Student: We have a 93-residue minibinder against a methyltransferase domain-containing protein.

The target sequence is MDEHEAVERTRRDYDDVAEAYDDMVRQGDETTDALSAAMIDAFAGLARGGGPDSAGEPDRAGGPDHADRPDNAVIDAGCGPGQWTDHLDRNGTRAYGVDLSPAMVAIARRYRPDLRYEVGSMLRLDAPDRSVAGVLAHFSLIHTPPDLLPDVLAEFARVIRPGGPLLIGVQITDTPGADGWVPYAHKASPAFLWNLDALDERLRPHGFVELGRMRIAAPAPARPPAGYLLARHGGRPARSTHGR

The starting binder is MSKRKYTIEQLRKMFLEKAKKLIKELEELEKQGEEAKDQIDAVLLKINMAKNVLVYNLHYNYGISIKEFKEKFPDIVEILKKLEKKYGADLVP

The two are predicted to dock like this:
Amino acid sequence: MDEHEAVERTRRDYDDVAEAYDDMVRQGDETTDALSAAMIDAFAGLARGGGPDSAGEPDRAGGPDHADRPDNAVIDAGCGPGQWTDHLDRNGTRAYGVDLSPAMVAIARRYRPDLRYEVGSMLRLDAPDRSVAGVLAHFSLIHTPPDLLPDVLAEFARVIRPGGPLLIGVQITDTPGADGWVPYAHKASPAFLWNLDALDERLRPHGFVELGRMRIAAPAPARPPAGYLLARHGGRPARSTHGR
Amino acid sequence: MSKRKYTIEQLRKMFLEKAKKLIKELEELEKQGEEAKDQIDAVLLKINMAKNVLVYNLHYNYGISIKEFKEKFPDIVEILKKLEKKYGADLVP
């Protein structure tokens, strides 16, 4: 099975379980949801005004003050049923969701028909270069075959404005294989566990610099822990400046 | 990513033999009481990693989904359910 066929099978798997997945997500876990929200809120703060020293009123997506800016929205990449797109919007961050599964997008639109949701691939986001305030990849990269990860990260780097944040949430491993990952039999579809240091190493060629990380302990034996990497797009080109 | 070297039945047998060995380790560690909790958790992780590799190879080489794995390998699923119940672990995909 090649990598693009594996992506298509993940799409079908999520289409098949979309309603059950939505039920599980809406029930949630109080501790994990609180920690996830803390990281997502930190990401959102960086996206709105360029970091922790933006002490004034947060910019809200769609407000009159944004008339002369590019689309100041973040992308919820792999948004599923849209719970974190909804969270971002309710907390004053302009956001839209993208998911490969039409069934997931249909669910997200049912909860929030006023928000923008698109069926699409992280391999090719429908956004101009440097046009989005940041990208959230909340447990969506876990299904990306490792050989396609560079293409996904290149696409995130392409659309994020210089200085904009990337937040990646994943299940992790402390005992990776030689390439920094191991397979994981996720309930919805086969997935991959990354070592956080190995994942950070994969971010660097695309100009991402880590700002911080969080480790969330596994709630049961053998369940993988979760991890977040919060990074900033440094805008470092692969070559020197023009004409030099 | 492994090549298609093993049949489905060979993959099943490889897991079952590895699981049997690791379950014997769990039984020995239980004799040590609470002091062995970290070692028990480490063995449970090894069992889970073996299951993850099995599911990966079934999926990549034979197109078997998570749902199909649970339907076609009830013997393995029952082993994992028993371990979940006994140790409060998360093993069944």

How does it sit?

Tutor: The binder's second helix lies along the target's Pro183 to Phe192 stretch and reaches its Met1 and Arg9. The binder's tail meets the target's Pro221 to Arg223 loop. All structures and binding effects here come from prediction, not laboratory measurement.

Student: What does the binder swap P93Q do?

Tutor: It ranks far worse. The binder's terminal Pro93 rests against the target's Ala185, and with glutamine no reliable pose emerges. Proline's rigid ring may hold the tail in shape.

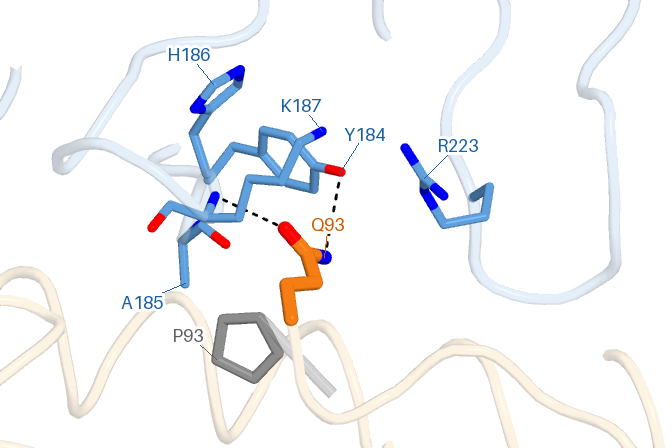
P93Q near the target's Ala185 and Lys187, with the old side chain gray, the new one orange and target residues blue. Throughout, dashed lines are the polar contacts of just the one model drawn; the text goes by what most predictions agree on, which may be fewer bonds.

Student: And G63L with Y87V?

Tutor: That candidate is predicted to bind far worse, with no dependable placement. The binder's Gly63 makes a backbone hydrogen bond to the target's Arg9, while Tyr87 only grazes the target's Pro221. The loop may need glycine's flexibility, but either swap could be responsible.

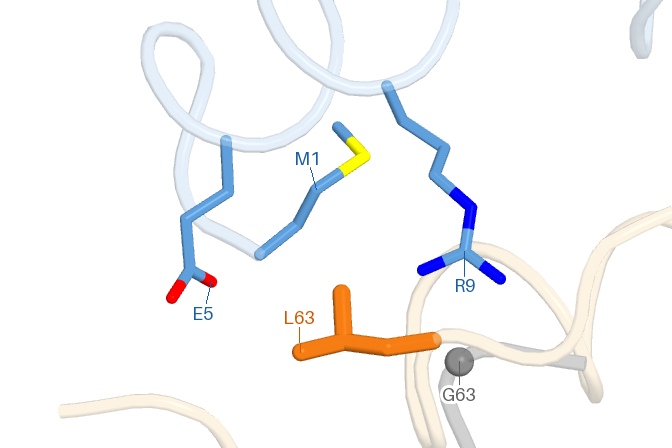
G63L beside the target's Met1, Glu5 and Arg9.

Student: What about L44D?

Tutor: The modelled interaction gets much weaker, and the pose becomes uncertain. Leu44 only brushes the target's Pro221 and Ala222, so contacts explain little. Aspartate, a poor helix former, might unsettle the binder itself.

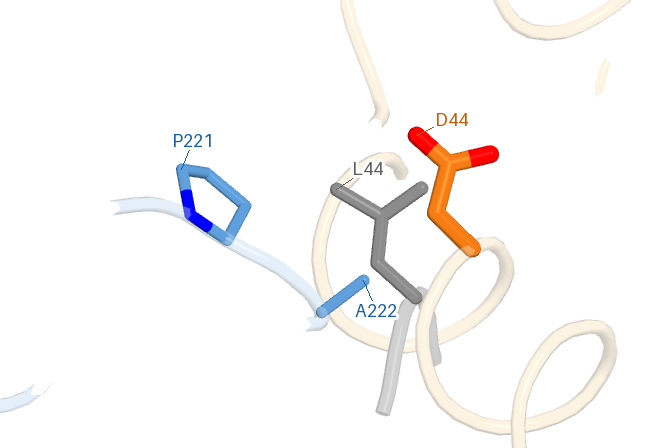
L44D near the target's Pro221 and Ala222.

Student: How do Y56I and H59K fare together?

Tutor: They rank far worse, without a credible pose. Tyr56 lies against the target's Pro183 and Phe192, and His59 against its Met1, Arg9 and Pro190. Flat rings plausibly suit these prolines, and lysine would also bring positive charge near Arg9.

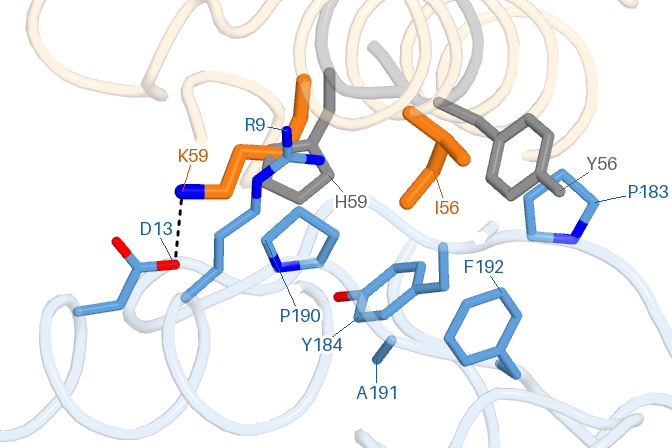
Y56I and H59K with the target's Arg9, Pro183, Pro190 and Phe192.

Student: Suppose we combine M49A, Y56K and P93F.

Tutor: The trio is predicted to destabilize the complex greatly, leaving its geometry unclear. Met49 has no steady target contact, but the other swaps replace the tyrosine on the target's Pro183 and Phe192 and the proline on its Ala185. Either loss could matter.

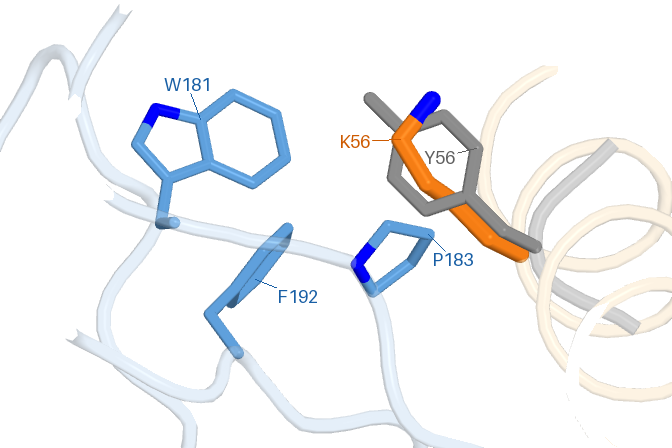
Y56K near the target's Trp181, Pro183 and Phe192.

Student: What happens with K51H and G63Y?

Tutor: The pair ranks worse. Tyr63 keeps the backbone bond to the target's Arg9 and adds packing on its Met1, Glu5 and Arg9. However, His51 scarcely reaches the target's Ala185, where Lys51 packs, and the binder's Ile66 loses that alanine too. Added contacts need not make a better design.

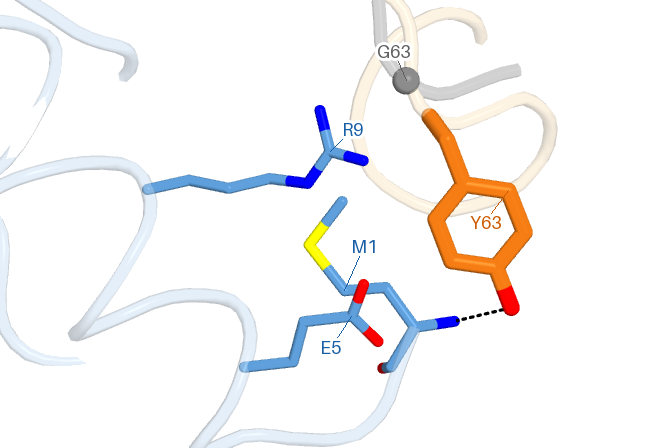
G63Y beside the target's Met1, Glu5 and Arg9.

Student: And N48H with P93S?

Tutor: They are expected to reduce affinity sharply, and no trustworthy pose remains. Asn48 touches the target's Ala222 and hydrogen-bonds to its backbone. Histidine may crowd that spot, though the terminal proline is also gone again.

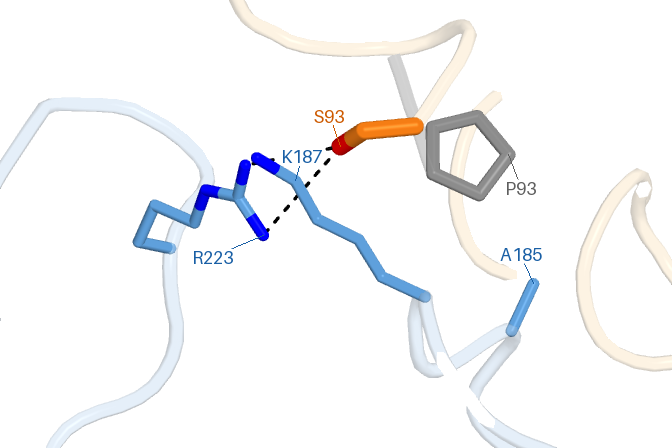
P93S near the target's Ala185, Lys187 and Arg223.

Student: What comes of Y56E, H59Q and L91M?

Tutor: This candidate ranks far worse and cannot be placed reliably. Leu91 packs against the target's Ala222, and methionine keeps its greasy character. The likelier cause is replacing both rings with flexible polar chains over a largely nonpolar patch.

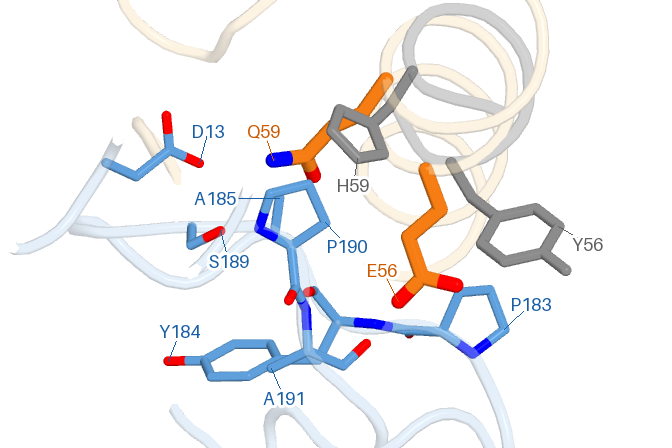
Y56E and H59Q laid onto the earlier design's pose, near the target's Pro183, Tyr184 and Pro190.

Student: How about N52Q and Y60E?

Tutor: Predicted binding is far worse, with no settled pose. Asn52 fits against the target's Pro183 and Tyr184 and hydrogen-bonds to its Ala185 backbone, while Tyr60 covers its Met1. Glutamine may overshoot that bond, and glutamate is probably a poor partner for methionine.

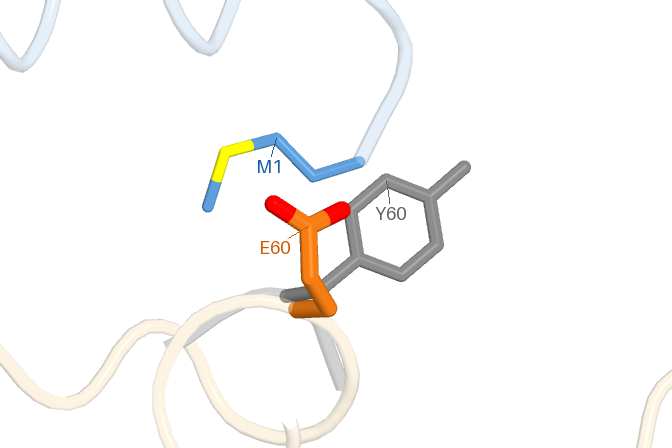
Y60E laid onto the earlier design's pose, beside the target's Met1.

Student: What if Y60E comes with N48F and D90T?

Tutor: Again the modelled interaction is much weaker and the placement doubtful. Asp90 forms a salt bridge with the target's Arg223 and a backbone bond with its Pro221. Threonine lacks the charge, and Phe48 cannot make asparagine's bond to the target's Ala222, but no swap is isolated.

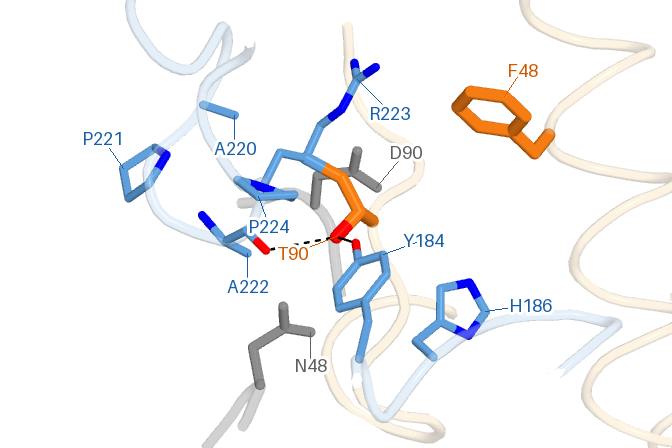
D90T and N48F near the target's Pro221, Ala222 and Arg223.

Student: And L44Y, K51R and I66Y?

Tutor: Together they rank far worse, giving no convincing pose. Ile66 nestles against the target's Ala185, Ser189 and Pro190, Lys51 also meets Ala185, and Leu44 is peripheral. All the replacements are larger, so crowding is plausible.

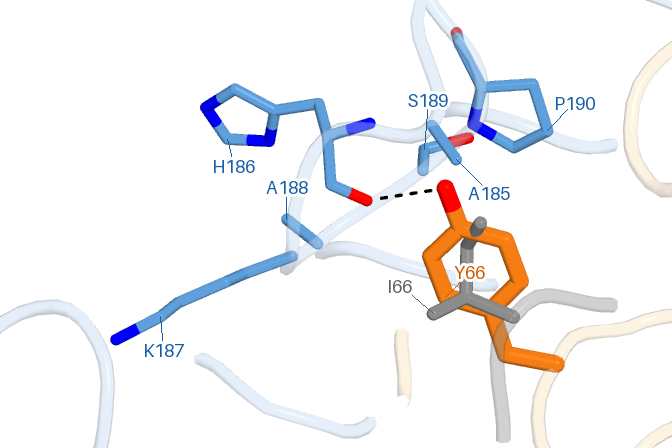
I66Y along the target's Ala185 to Pro190 loop.

Student: What does L45E do?

Tutor: It is predicted to bind better and becomes the running best. Leucine and glutamate both merely skim the target's Ala222, so contacts don't explain the gain. A charged side chain may suit this position if it faces water.

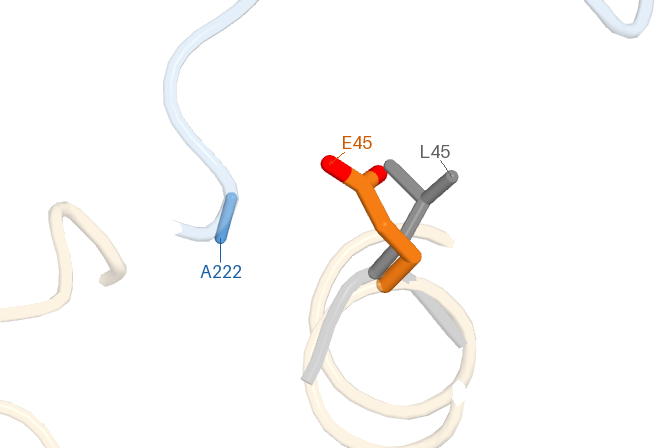
L45E near the target's Ala222.

Student: And G88K on top of that?

Tutor: It ranks about the same, so it is not kept. Either residue only grazes the target's Ala220 and Pro221, and lysine finds no new partner.

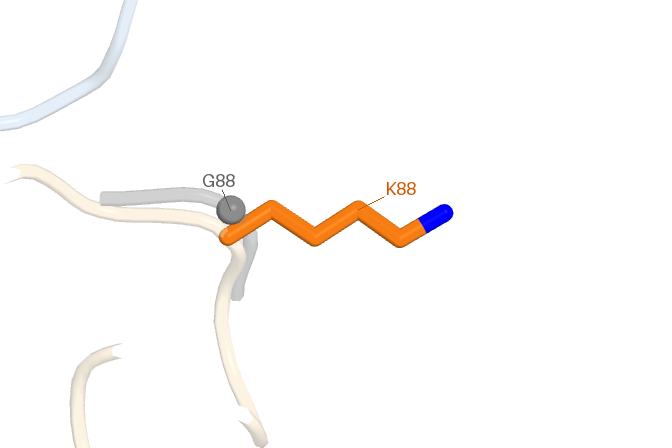
G88K, with no target residue close enough to be drawn.

Student: What about Y56H with H59F?

Tutor: The modelled interaction gets stronger, and both swaps join the running best. His56 gives up tyrosine's contact with the target's Trp181, keeps Pro183 and Phe192, adds Pro190, and hydrogen-bonds to the backbone of Tyr184 and Ala191. Phe59 keeps the target's Met1, Arg9 and Pro190 and adds Ala6. The binder's Met49 now packs against the target's Pro183, and Asn52 bonds to that proline's backbone.

Unlike the earlier replacements here, these preserve both rings. Histidine seems to fit where backbone polar groups are available, and phenylalanine where packing dominates, though the credit is shared.

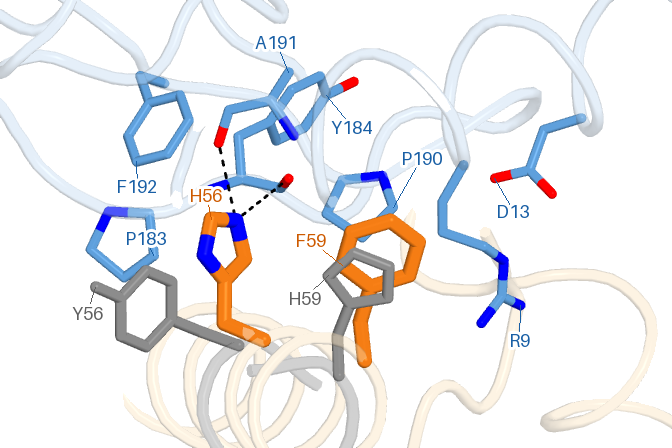
Y56H and H59F with the target's Arg9, Pro183, Tyr184, Pro190, Ala191 and Phe192.

Student: How do G88S and D90A fare?

Tutor: Expected affinity is about unchanged, and the running best stays. Ser88 remains marginal. Ala90 loses the salt bridge to the target's Arg223 but still packs there and keeps the backbone bond to its Pro221. The binder's Val92 also loses a backbone bond to the target's Lys187. The salt bridge therefore looks dispensable.

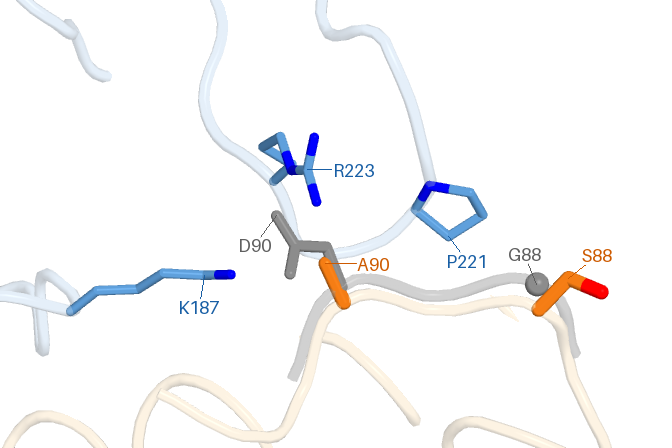
D90A and G88S near the target's Lys187, Pro221 and Arg223.

Student: And N48S, N52L and A89V?

Tutor: They rank far worse, with no reliable pose. Leucine cannot reproduce Asn52's hydrogen bonds to the target's Pro183 and Ala185 backbone, making it a natural suspect. Still, Asn48's bond to the target's Ala222 is at stake too, and valine adds bulk where Ala89 meets the target's Pro221.

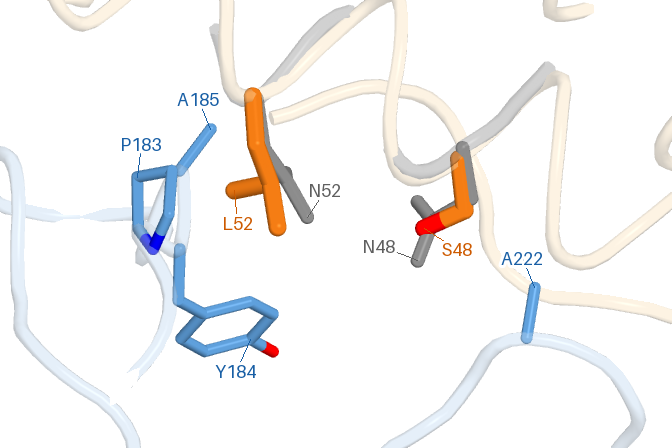
N52L and N48S laid onto the earlier design's pose, near the target's Pro183, Tyr184, Ala185 and Ala222.

Student: What about E35A, N48S and L91M?

Tutor: They are predicted to stabilize the complex, and all are carried forward. Position 35 has no steady target contact either way. Ser48 loses the hydrogen bond to the target's Ala222, both it and Met91 now only brush that residue, and the binder's Lys51 stops packing against the target's Ala185. These contacts don't explain the gain. It does suggest that N48S and L91M were not the main trouble in their earlier combinations.

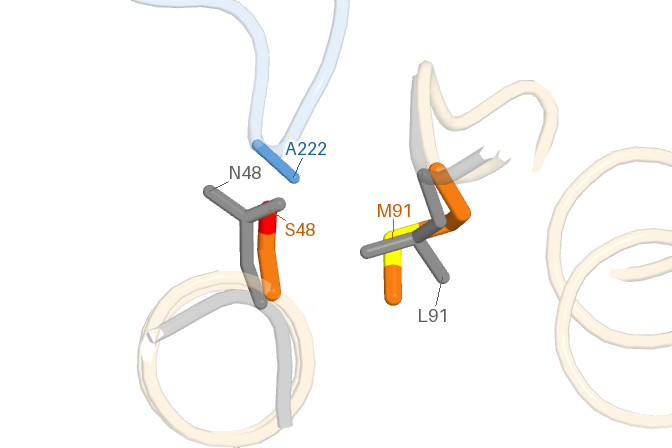
N48S and L91M near the target's Ala222.

Student: Which design is best overall?

Tutor: This last one, carrying E35A, L45E, N48S, Y56H, H59F and L91M. It ranks far better than the start, with a confidently predicted interface.

Its sequence is MSKRKYTIEQLRKMFLEKAKKLIKELEELEKQGEAAKDQIDAVLEKISMAKNVLVHNLFYNYGISIKEFKEKFPDIVEILKKLEKKYGADMVP

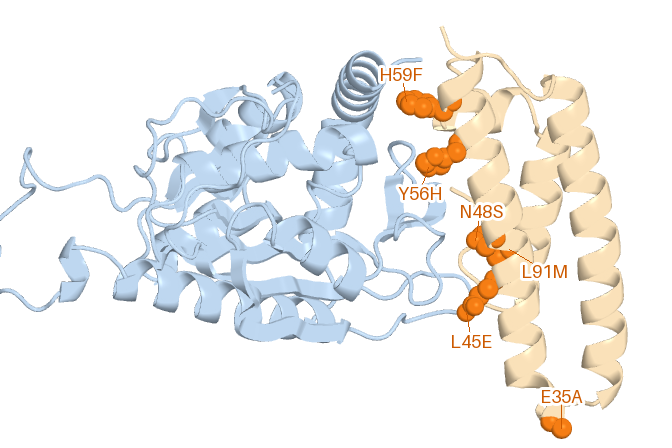
The whole final complex, with the target pale blue, the binder pale orange and side chains that differ from the start as orange spheres.

Student: So what does this target want from a binder?

Tutor: The predictions favor a helix that packs along the target's Pro183 to Phe192 stretch and hydrogen-bonds to its backbone. On the binder, that means a short amide at 52, histidine at 56, and phenylalanine at 59 against the target's Pro190 and first helix. Nonpolar Met49, Val55 and Ile66, with aromatic Tyr60, extend the packing. Gly63 and Glu68 meet the target's Arg9, and Pro93 rests on its Ala185. Position 45 favors glutamate over leucine, while 88 and the charge at 90 appear forgiving.

The predictions disfavor glutamine in place of Pro93 and aspartate at 44, each tested alone. Less certainly, since these came in combinations, they argue against losing the rings at 56, 59 and 60, replacing Asn52, or adding bulk at 48, 63 and 66.